A minibinder against a zebra mussel C1q domain-containing protein

The target is a C1q domain-containing protein from the zebra mussel, Dreissena polymorpha. Its binding site consists mostly of loops, including the N-terminal segment, with a few residues from strands.

Target sequence: MHFLFKDQLVIPTIYFYARAPASLSLSTGQTVVYTTVEANEGQGYDPSSGRFTVSVPGLYSFAVQFCTENQKTAYLEIVNQYKTLQKSSFEDQNVNGNYLSVSMQVFTKADVSDQIWVKSSDFTTSAFQNDDVFRRNSFTGALVHV

The starting design is a helical minibinder of 78 residues: SSAKSKLVFRLISQNALSKTQTYFKNNGYSDKALIKALKKLKKLLEEKEESFDYEDEEDVEELYDEMEEVVEEVIEEQ

A model of the two together, with the target as the first chain:
Amino acid sequence: MHFLFKDQLVIPTIYFYARAPASLSLSTGQTVVYTTVEANEGQGYDPSSGRFTVSVPGLYSFAVQFCTENQKTAYLEIVNQYKTLQKSSFEDQNVNGNYLSVSMQVFTKADVSDQIWVKSSDFTTSAFQNDDVFRRNSFTGALVHV
Amino acid sequence: SSAKSKLVFRLISQNALSKTQTYFKNNGYSDKALIKALKKLKKLLEEKEESFDYEDEEDVEELYDEMEEVVEEVIEEQ
Repeated sequence: MHFLFKDQLVIPTIYFYARAPASLSLSTGQTVVYTTVEANEGQGYDPSSGRFTVSVPGLYSFAVQFCTENQKTAYLEIVNQYKTLQKSSFEDQNVNGNYLSVSMQVFTKADVSDQIWVKSSDFTTSAFQNDDVFRRNSFTGALVHV
Repeated sequence: SSAKSKLVFRLISQNALSKTQTYFKNNGYSDKALIKALKKLKKLLEEKEESFDYEDEEDVEELYDEMEEVVEEVIEEQ
């Protein structure tokens, strides 16, 4: 086990890109679990829980893109264990297959063992339209500065 | 110098935290085990930072030994 840490020191690279919610309909307070992982440098994102765990403390950027089903609503928050970091929502009024994507982003200082994830907020459901050809529901993050 | 010791300590700390996360996830440890290991490392690093001297070979060896002991203890509990 002594070999675990005595390798060459490097400046850490930490970022992830996750997409495709496991469920397209969520109850209030439910975690959006993104199951398709395009990138996970540093292994901070866990597709079984939908949570990003901080190892290296520093300034992080997190972003969410989502698309709501016609005639449905999505109310989402980027959160940590203590508080809401960012909120966004969209209440769709269309019936004809016109889909809009919405984005939200936040910068936050994060410390060792903090977790960041996306949840459905205070209203009863969030309902996504997901089509990997034309529109993606995604969660991304990166360590910006140490 | 004190400033150089702080820079070296910070780099060692960042690498230890990142490598612990990578190791735990690559070997299938739970989130609970990972968070426990990260918190124990954080506590140790906070205790060592002020007195760390990168030019003192015993300080460097002790830091690495203690970091590995902390992580090994969590692994053995699994």

Every complex described here is modelled, and every outcome is a prediction drawn from those models rather than a measurement. At the start, binder helix 1 reaches from the target's N-terminal segment to its Gln43, Asp46 and Ser55. Helix 2 lies beside target residues Asp111 to Gln115, and helix 3 meets the target's first few residues. All edits are in the binder, and each mutant is made from, and compared with, the best design so far.

1. Asn15 to Tyr with Leu17 to Phe sends computed binding sharply down. In helix 1, Asn15 touches target Leu9 and hydrogen-bonds to the backbone of target Val10, while Leu17 rests against target Ser55 and Val112. The mutant cannot be placed reliably on the target. Losing the small hydrogen-bonding amide is a possible cause, but the two edits are not separated here.

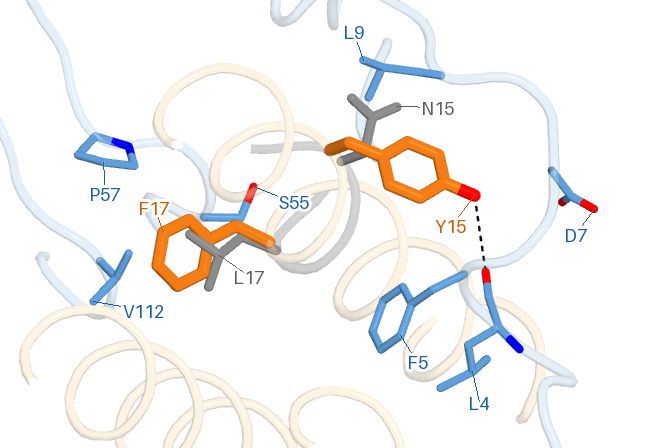
Asn15 to Tyr and Leu17 to Phe, with old side chains in gray, new ones in orange, and target residues, including Leu9, Ser55 and Val112, in blue. These views use one predicted model apiece and draw its polar contacts as dashes; the text goes by what most predictions agree on, which may be fewer bonds.

2. Asn15 to Ser with Glu72 to Ile is far inferior by the score. Serine keeps the backbone hydrogen bond to target Val10 but loses the contact with target Leu9. In helix 3, position 72 trades target Met1 for Phe3. The hydrogen bond alone may not suffice at position 15, though either edit could be responsible.

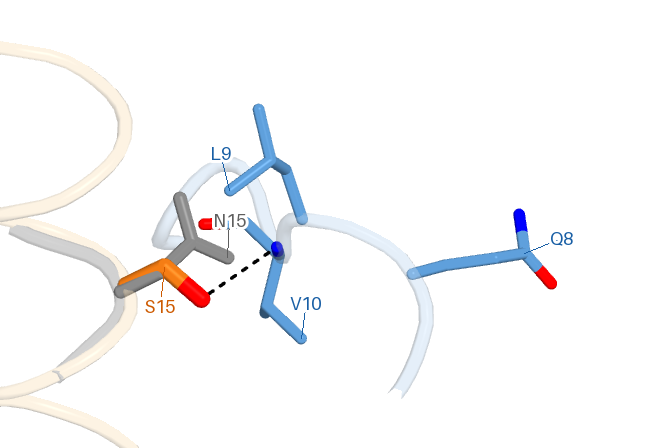
Asn15 to Ser beside target Gln8, Leu9 and Val10.

3. Asp31 to Gln with Leu34 to Ile, both in helix 2, underperforms badly in silico. Asp31 hydrogen-bonds to target Gln115 but sits near the like charge of target Asp46, and Leu34 only grazes target Thr53. Removing a repulsion should help in principle, yet the model finds no dependable binding mode, and the original contacts do not settle why.

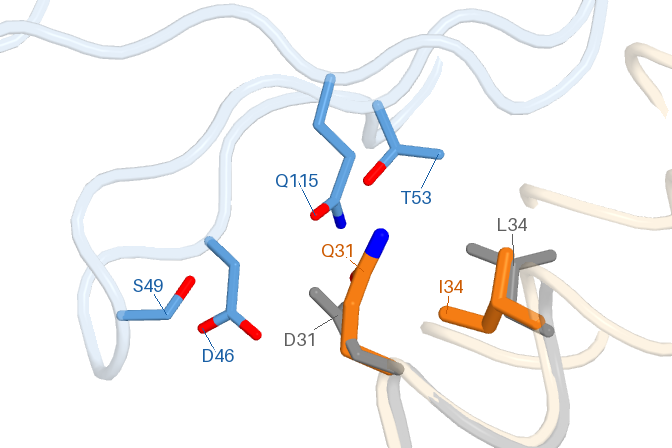
Asp31 to Gln and Leu34 to Ile, overlaid on the earlier design's pose, near target Asp46, Thr53 and Gln115.

4. Arg10 to Trp with Ile35 to His is predicted to be severely damaging. Arg10, in helix 1, has no lasting contact with the target, and Ile35, in helix 2, just brushes target Thr53, Ser113 and Gln115. The mutant's placement is uncertain. Such slight contacts explain little, and an effect on the binder's own fold is only a guess.

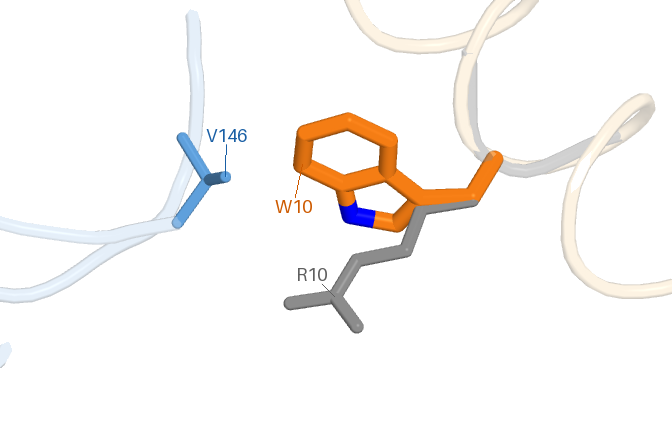
Arg10 to Trp, overlaid on the earlier design's pose, with target Val146.

5. Lys25 to Arg is expected to enhance affinity. The lysine, in helix 1, lies against target Gln43 and forms a salt bridge with target Asp46. Arginine keeps both interactions and adds hydrogen bonds to the target's Thr53 and Gln43 backbone, while binder Gln21 gains one to the backbone of target Gly42. The broad guanidinium group probably suits this polar patch because it can serve several acceptors at once. Arg25 is carried forward.

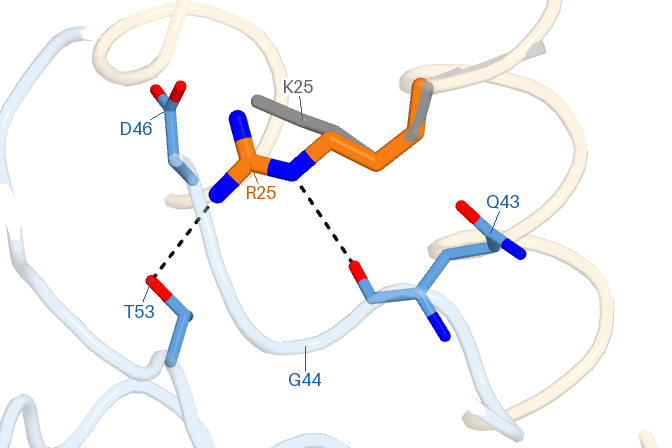
Lys25 to Arg among target Gln43, Gly44, Asp46 and Thr53.

6. With Ser18 to Lys and Thr22 to Val, computed binding goes down steeply. Both sit in helix 1, where Ser18 skims target Ser55 and Val56, and Thr22 leans on target Gln43. No trustworthy complex emerges. A long, charged side chain may fit poorly at position 18, or the threonine hydroxyl may be missed in this design.

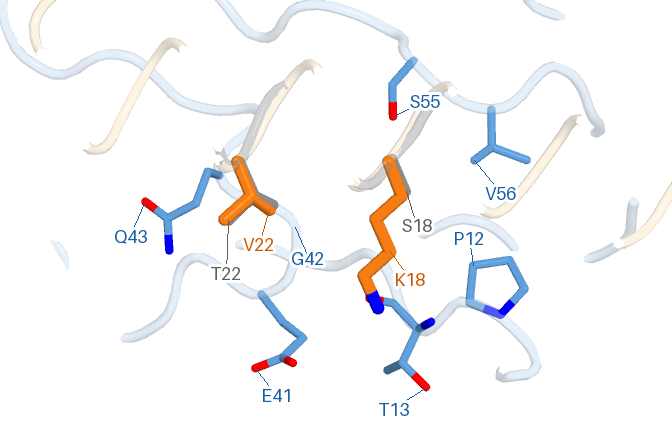
Ser18 to Lys and Thr22 to Val, overlaid on the earlier design's pose, near target Gln43, Ser55 and Val56.

7. Ser18 to Lys with Arg25 to Tyr is expected to reduce affinity greatly. The binding mode is again unresolved. Tyrosine cannot reproduce arginine's salt bridge to target Asp46, which offers one explanation. Lys18 is also suspect, since this mutant shares it with the last, but it is not tested alone.

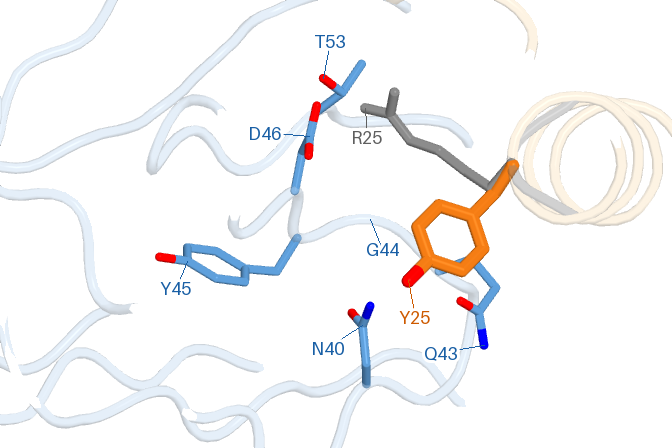
Arg25 to Tyr, overlaid on the earlier design's pose, near target Gln43, Asp46 and Thr53.

8. Ile12 to Trp is markedly inferior by the score. Either side chain touches target Leu9, but the neighbours in helix 1 change partners. Binder Asn15 moves from target Leu9 to Gln8, and binder Lys19 loses its hold on the target's Phe5 and Gln8 backbone. The bulky indole seems to disturb the fit of the target's N-terminal segment, and new contacts farther along the helix do not compensate.

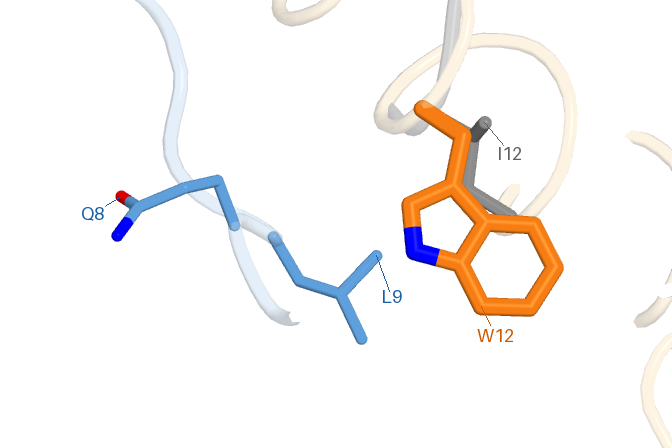
Ile12 to Trp beside target Gln8 and Leu9.

9. Thr22 to Val, on its own, underperforms by a wide margin in silico. Threonine contacts target Gln43, whereas the valine mutant has no reliable placement. The two side chains are nearly the same size, so the hydroxyl appears to matter in this background, although no hydrogen bond from it to the target accounts for the loss.

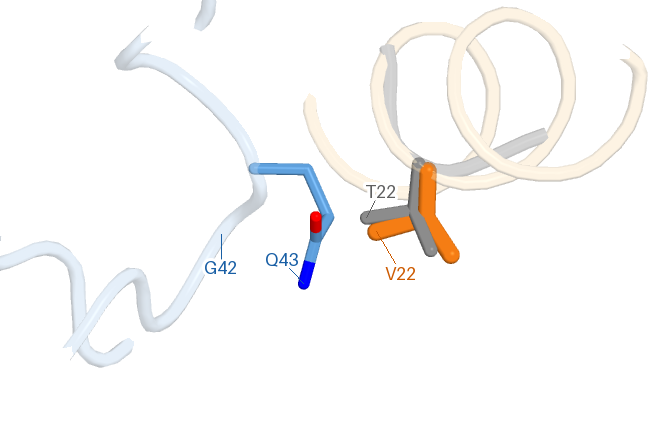
Thr22 to Val, overlaid on the earlier design's pose, beside target Gly42 and Gln43.

10. Leu17 to Ala is predicted to be highly damaging. Leucine spans target Ser55 and Val112, while alanine reaches only the serine. Binder Lys19 also loses its hydrogen bond to the backbone of target Gln8. Position 17 apparently needs enough nonpolar bulk to meet the target's valine.

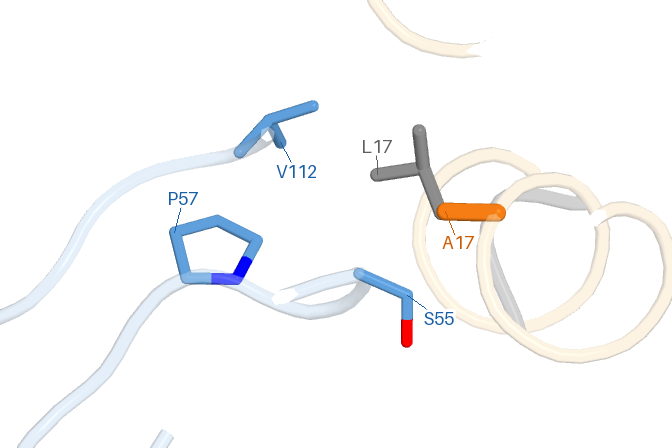
Leu17 to Ala facing target Ser55, Pro57 and Val112.

11. Ser18 to Tyr with Met67 to Ile outperforms the best design so far in silico. Where serine hardly meets the target, tyrosine lies against its Val10, Pro12, Thr13, Ile14, Gly42 and Val56 and hydrogen-bonds to its Thr13 backbone. In helix 3, Ile67 touches target Phe5, as methionine does. Covering a largely nonpolar patch with a ring is a plausible source of the gain, but neither edit is isolated. Both are carried forward.

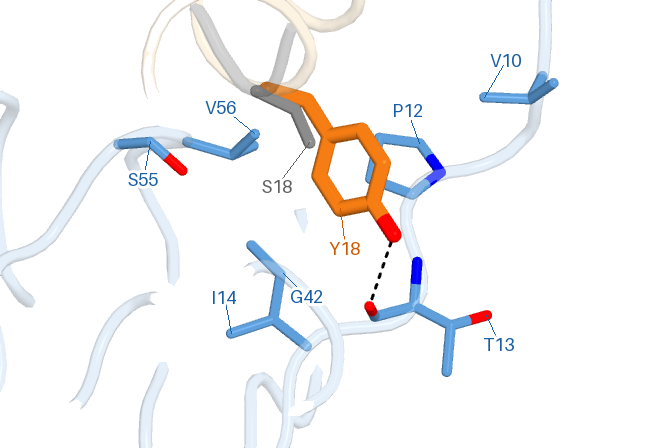
Ser18 to Tyr among target Val10, Pro12, Thr13, Ile14, Gly42 and Val56.

12. Gln14 to Leu with Tyr18 to Ala leaves computed binding about level. Of the tyrosine's partners, alanine retains only target Pro12. In helix 1, Leu14 keeps glutamine's contact with target Val146 and exchanges target Val56 for Pro12. Nonpolar contact at position 14 may offset the lost ring, or Tyr18 may contribute less than its contacts suggest. Neither edit is kept.

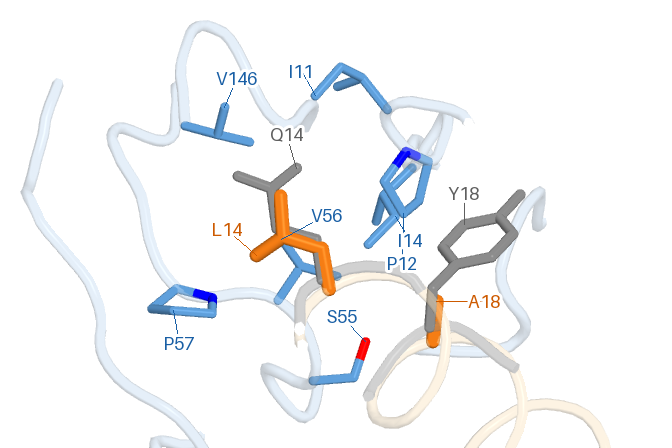
Gln14 to Leu and Tyr18 to Ala near target Pro12, Val56 and Val146.

13. Leu17 to Lys with Tyr18 to Phe is far inferior by the score, and the model cannot settle on a complex. Lysine brings a charge to where leucine meets target Val112, and phenylalanine lacks the hydroxyl available for bonding to the backbone of target Thr13. Since the previous mutant does without the tyrosine altogether, Lys17 is the likelier cause.

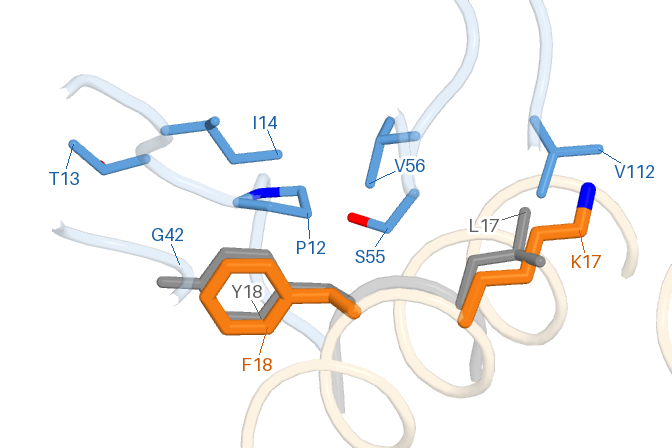
Leu17 to Lys and Tyr18 to Phe near target Pro12, Thr13, Ser55 and Val112.

14. Arg25 to Leu with Asp65 to Glu is expected to reduce affinity substantially. Leucine still touches target Gln43 but forfeits the hydrogen bond to its backbone and the salt bridge to target Asp46. Binder Gln21 also loses its bond to target Gly42. Position 65, in helix 3, gives up only a glancing contact with target Lys6, so the loss probably comes from position 25.

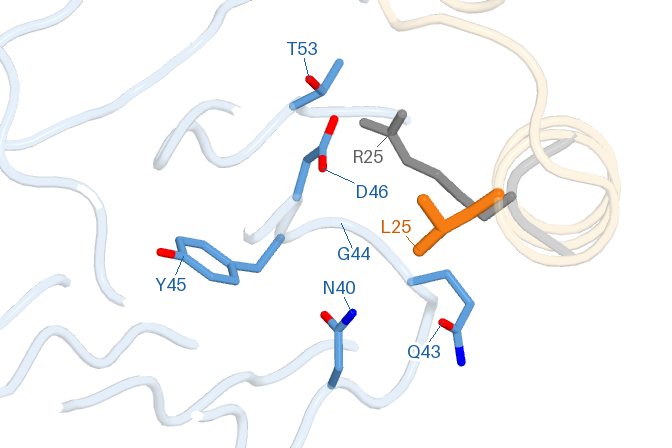
Arg25 to Leu beside target Gln43, Asp46 and Thr53.

15. Leu17 to Phe is predicted to be tolerated, with no clear change. The ring keeps the contacts with target Ser55 and Val112 and adds target Pro57. Elsewhere, binder Arg25 loses its salt bridge and binder Leu38 leaves target Ser55, perhaps cancelling any gain. The edit is not kept, but it points toward Tyr15 as the problem in the first mutant, albeit in a different background.

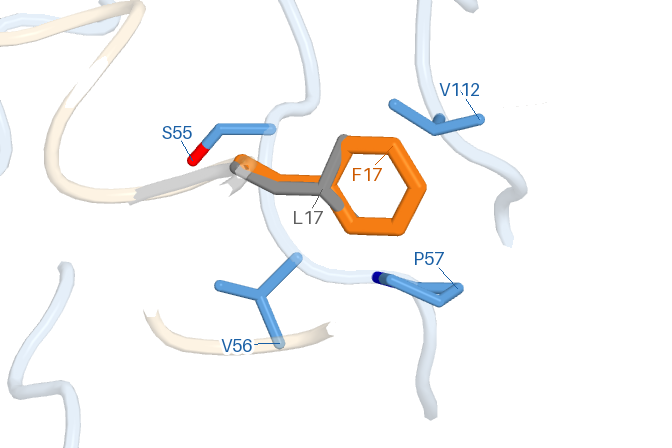
Leu17 to Phe facing target Ser55, Val56, Pro57 and Val112.

16. With Gln14 to Tyr and Thr22 to Val, computed binding goes up. Tyr14 retains target Val56 and Val146 and adds target Pro12 and Pro57, whose rings are good partners for an aromatic face. Val22 meets target Gly42 as well as Gln43, and the hydrogen bond from binder Tyr18 shifts from target Thr13 to Glu41. Valine alone is predicted to be highly damaging in mutant 9, so its effect seems to depend on context, perhaps on the tyrosines now in the same helix. Both edits are kept, with their separate contributions unknown.

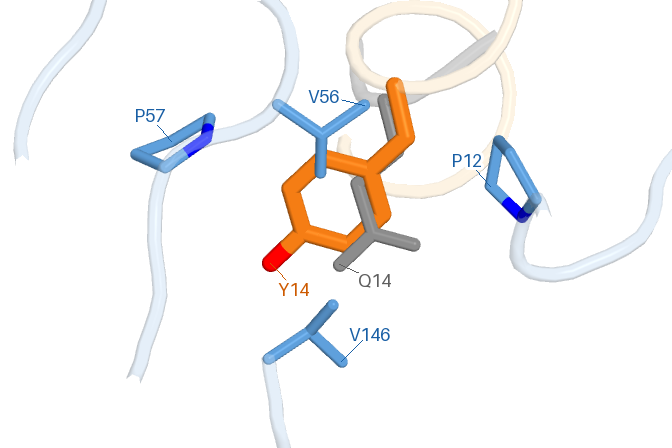
Gln14 to Tyr among target Pro12, Val56, Pro57 and Val146.

The best design overall is mutant 16, which is far superior to the start by the score and has a confidently modelled interface. It combines Gln14 to Tyr, Ser18 to Tyr, Thr22 to Val, Lys25 to Arg and Met67 to Ile.

Final sequence: SSAKSKLVFRLISYNALYKTQVYFRNNGYSDKALIKALKKLKKLLEEKEESFDYEDEEDVEELYDEIEEVVEEVIEEQ

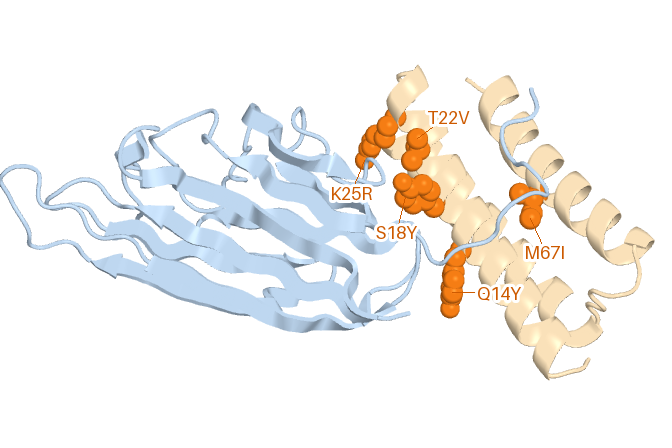
The final complex, with the target in pale blue, the binder in pale orange and side chains that differ from the start as orange spheres.

The predictions favor a binder whose first helix carries the interface, matching polar and nonpolar patches in turn. The clearest preferences are arginine at position 25, facing target Gln43, Asp46 and Thr53, and a large nonpolar residue, leucine or phenylalanine, at position 17 against target Val112. Tyrosines at binder positions 14 and 18 suit the surface around target Pro12, although the evidence comes from paired edits. Binder Ile12 and Asn15 are best retained beside target Leu9. Binder Gln21, which bonds to the target's backbone, and the salt bridges from binder Lys42 and Glu61 to target Asp111 and Lys6 add support that no edit probes.

The predictions disfavor tryptophan at binder position 12 and alanine at 17. Less certainly, they disfavor lysine at 17 or 18 and an uncharged residue at 25. At position 22 they accept valine only in the design that also carries Tyr14, Tyr18 and Ile67, so that choice has to be judged together with the rest of the interface.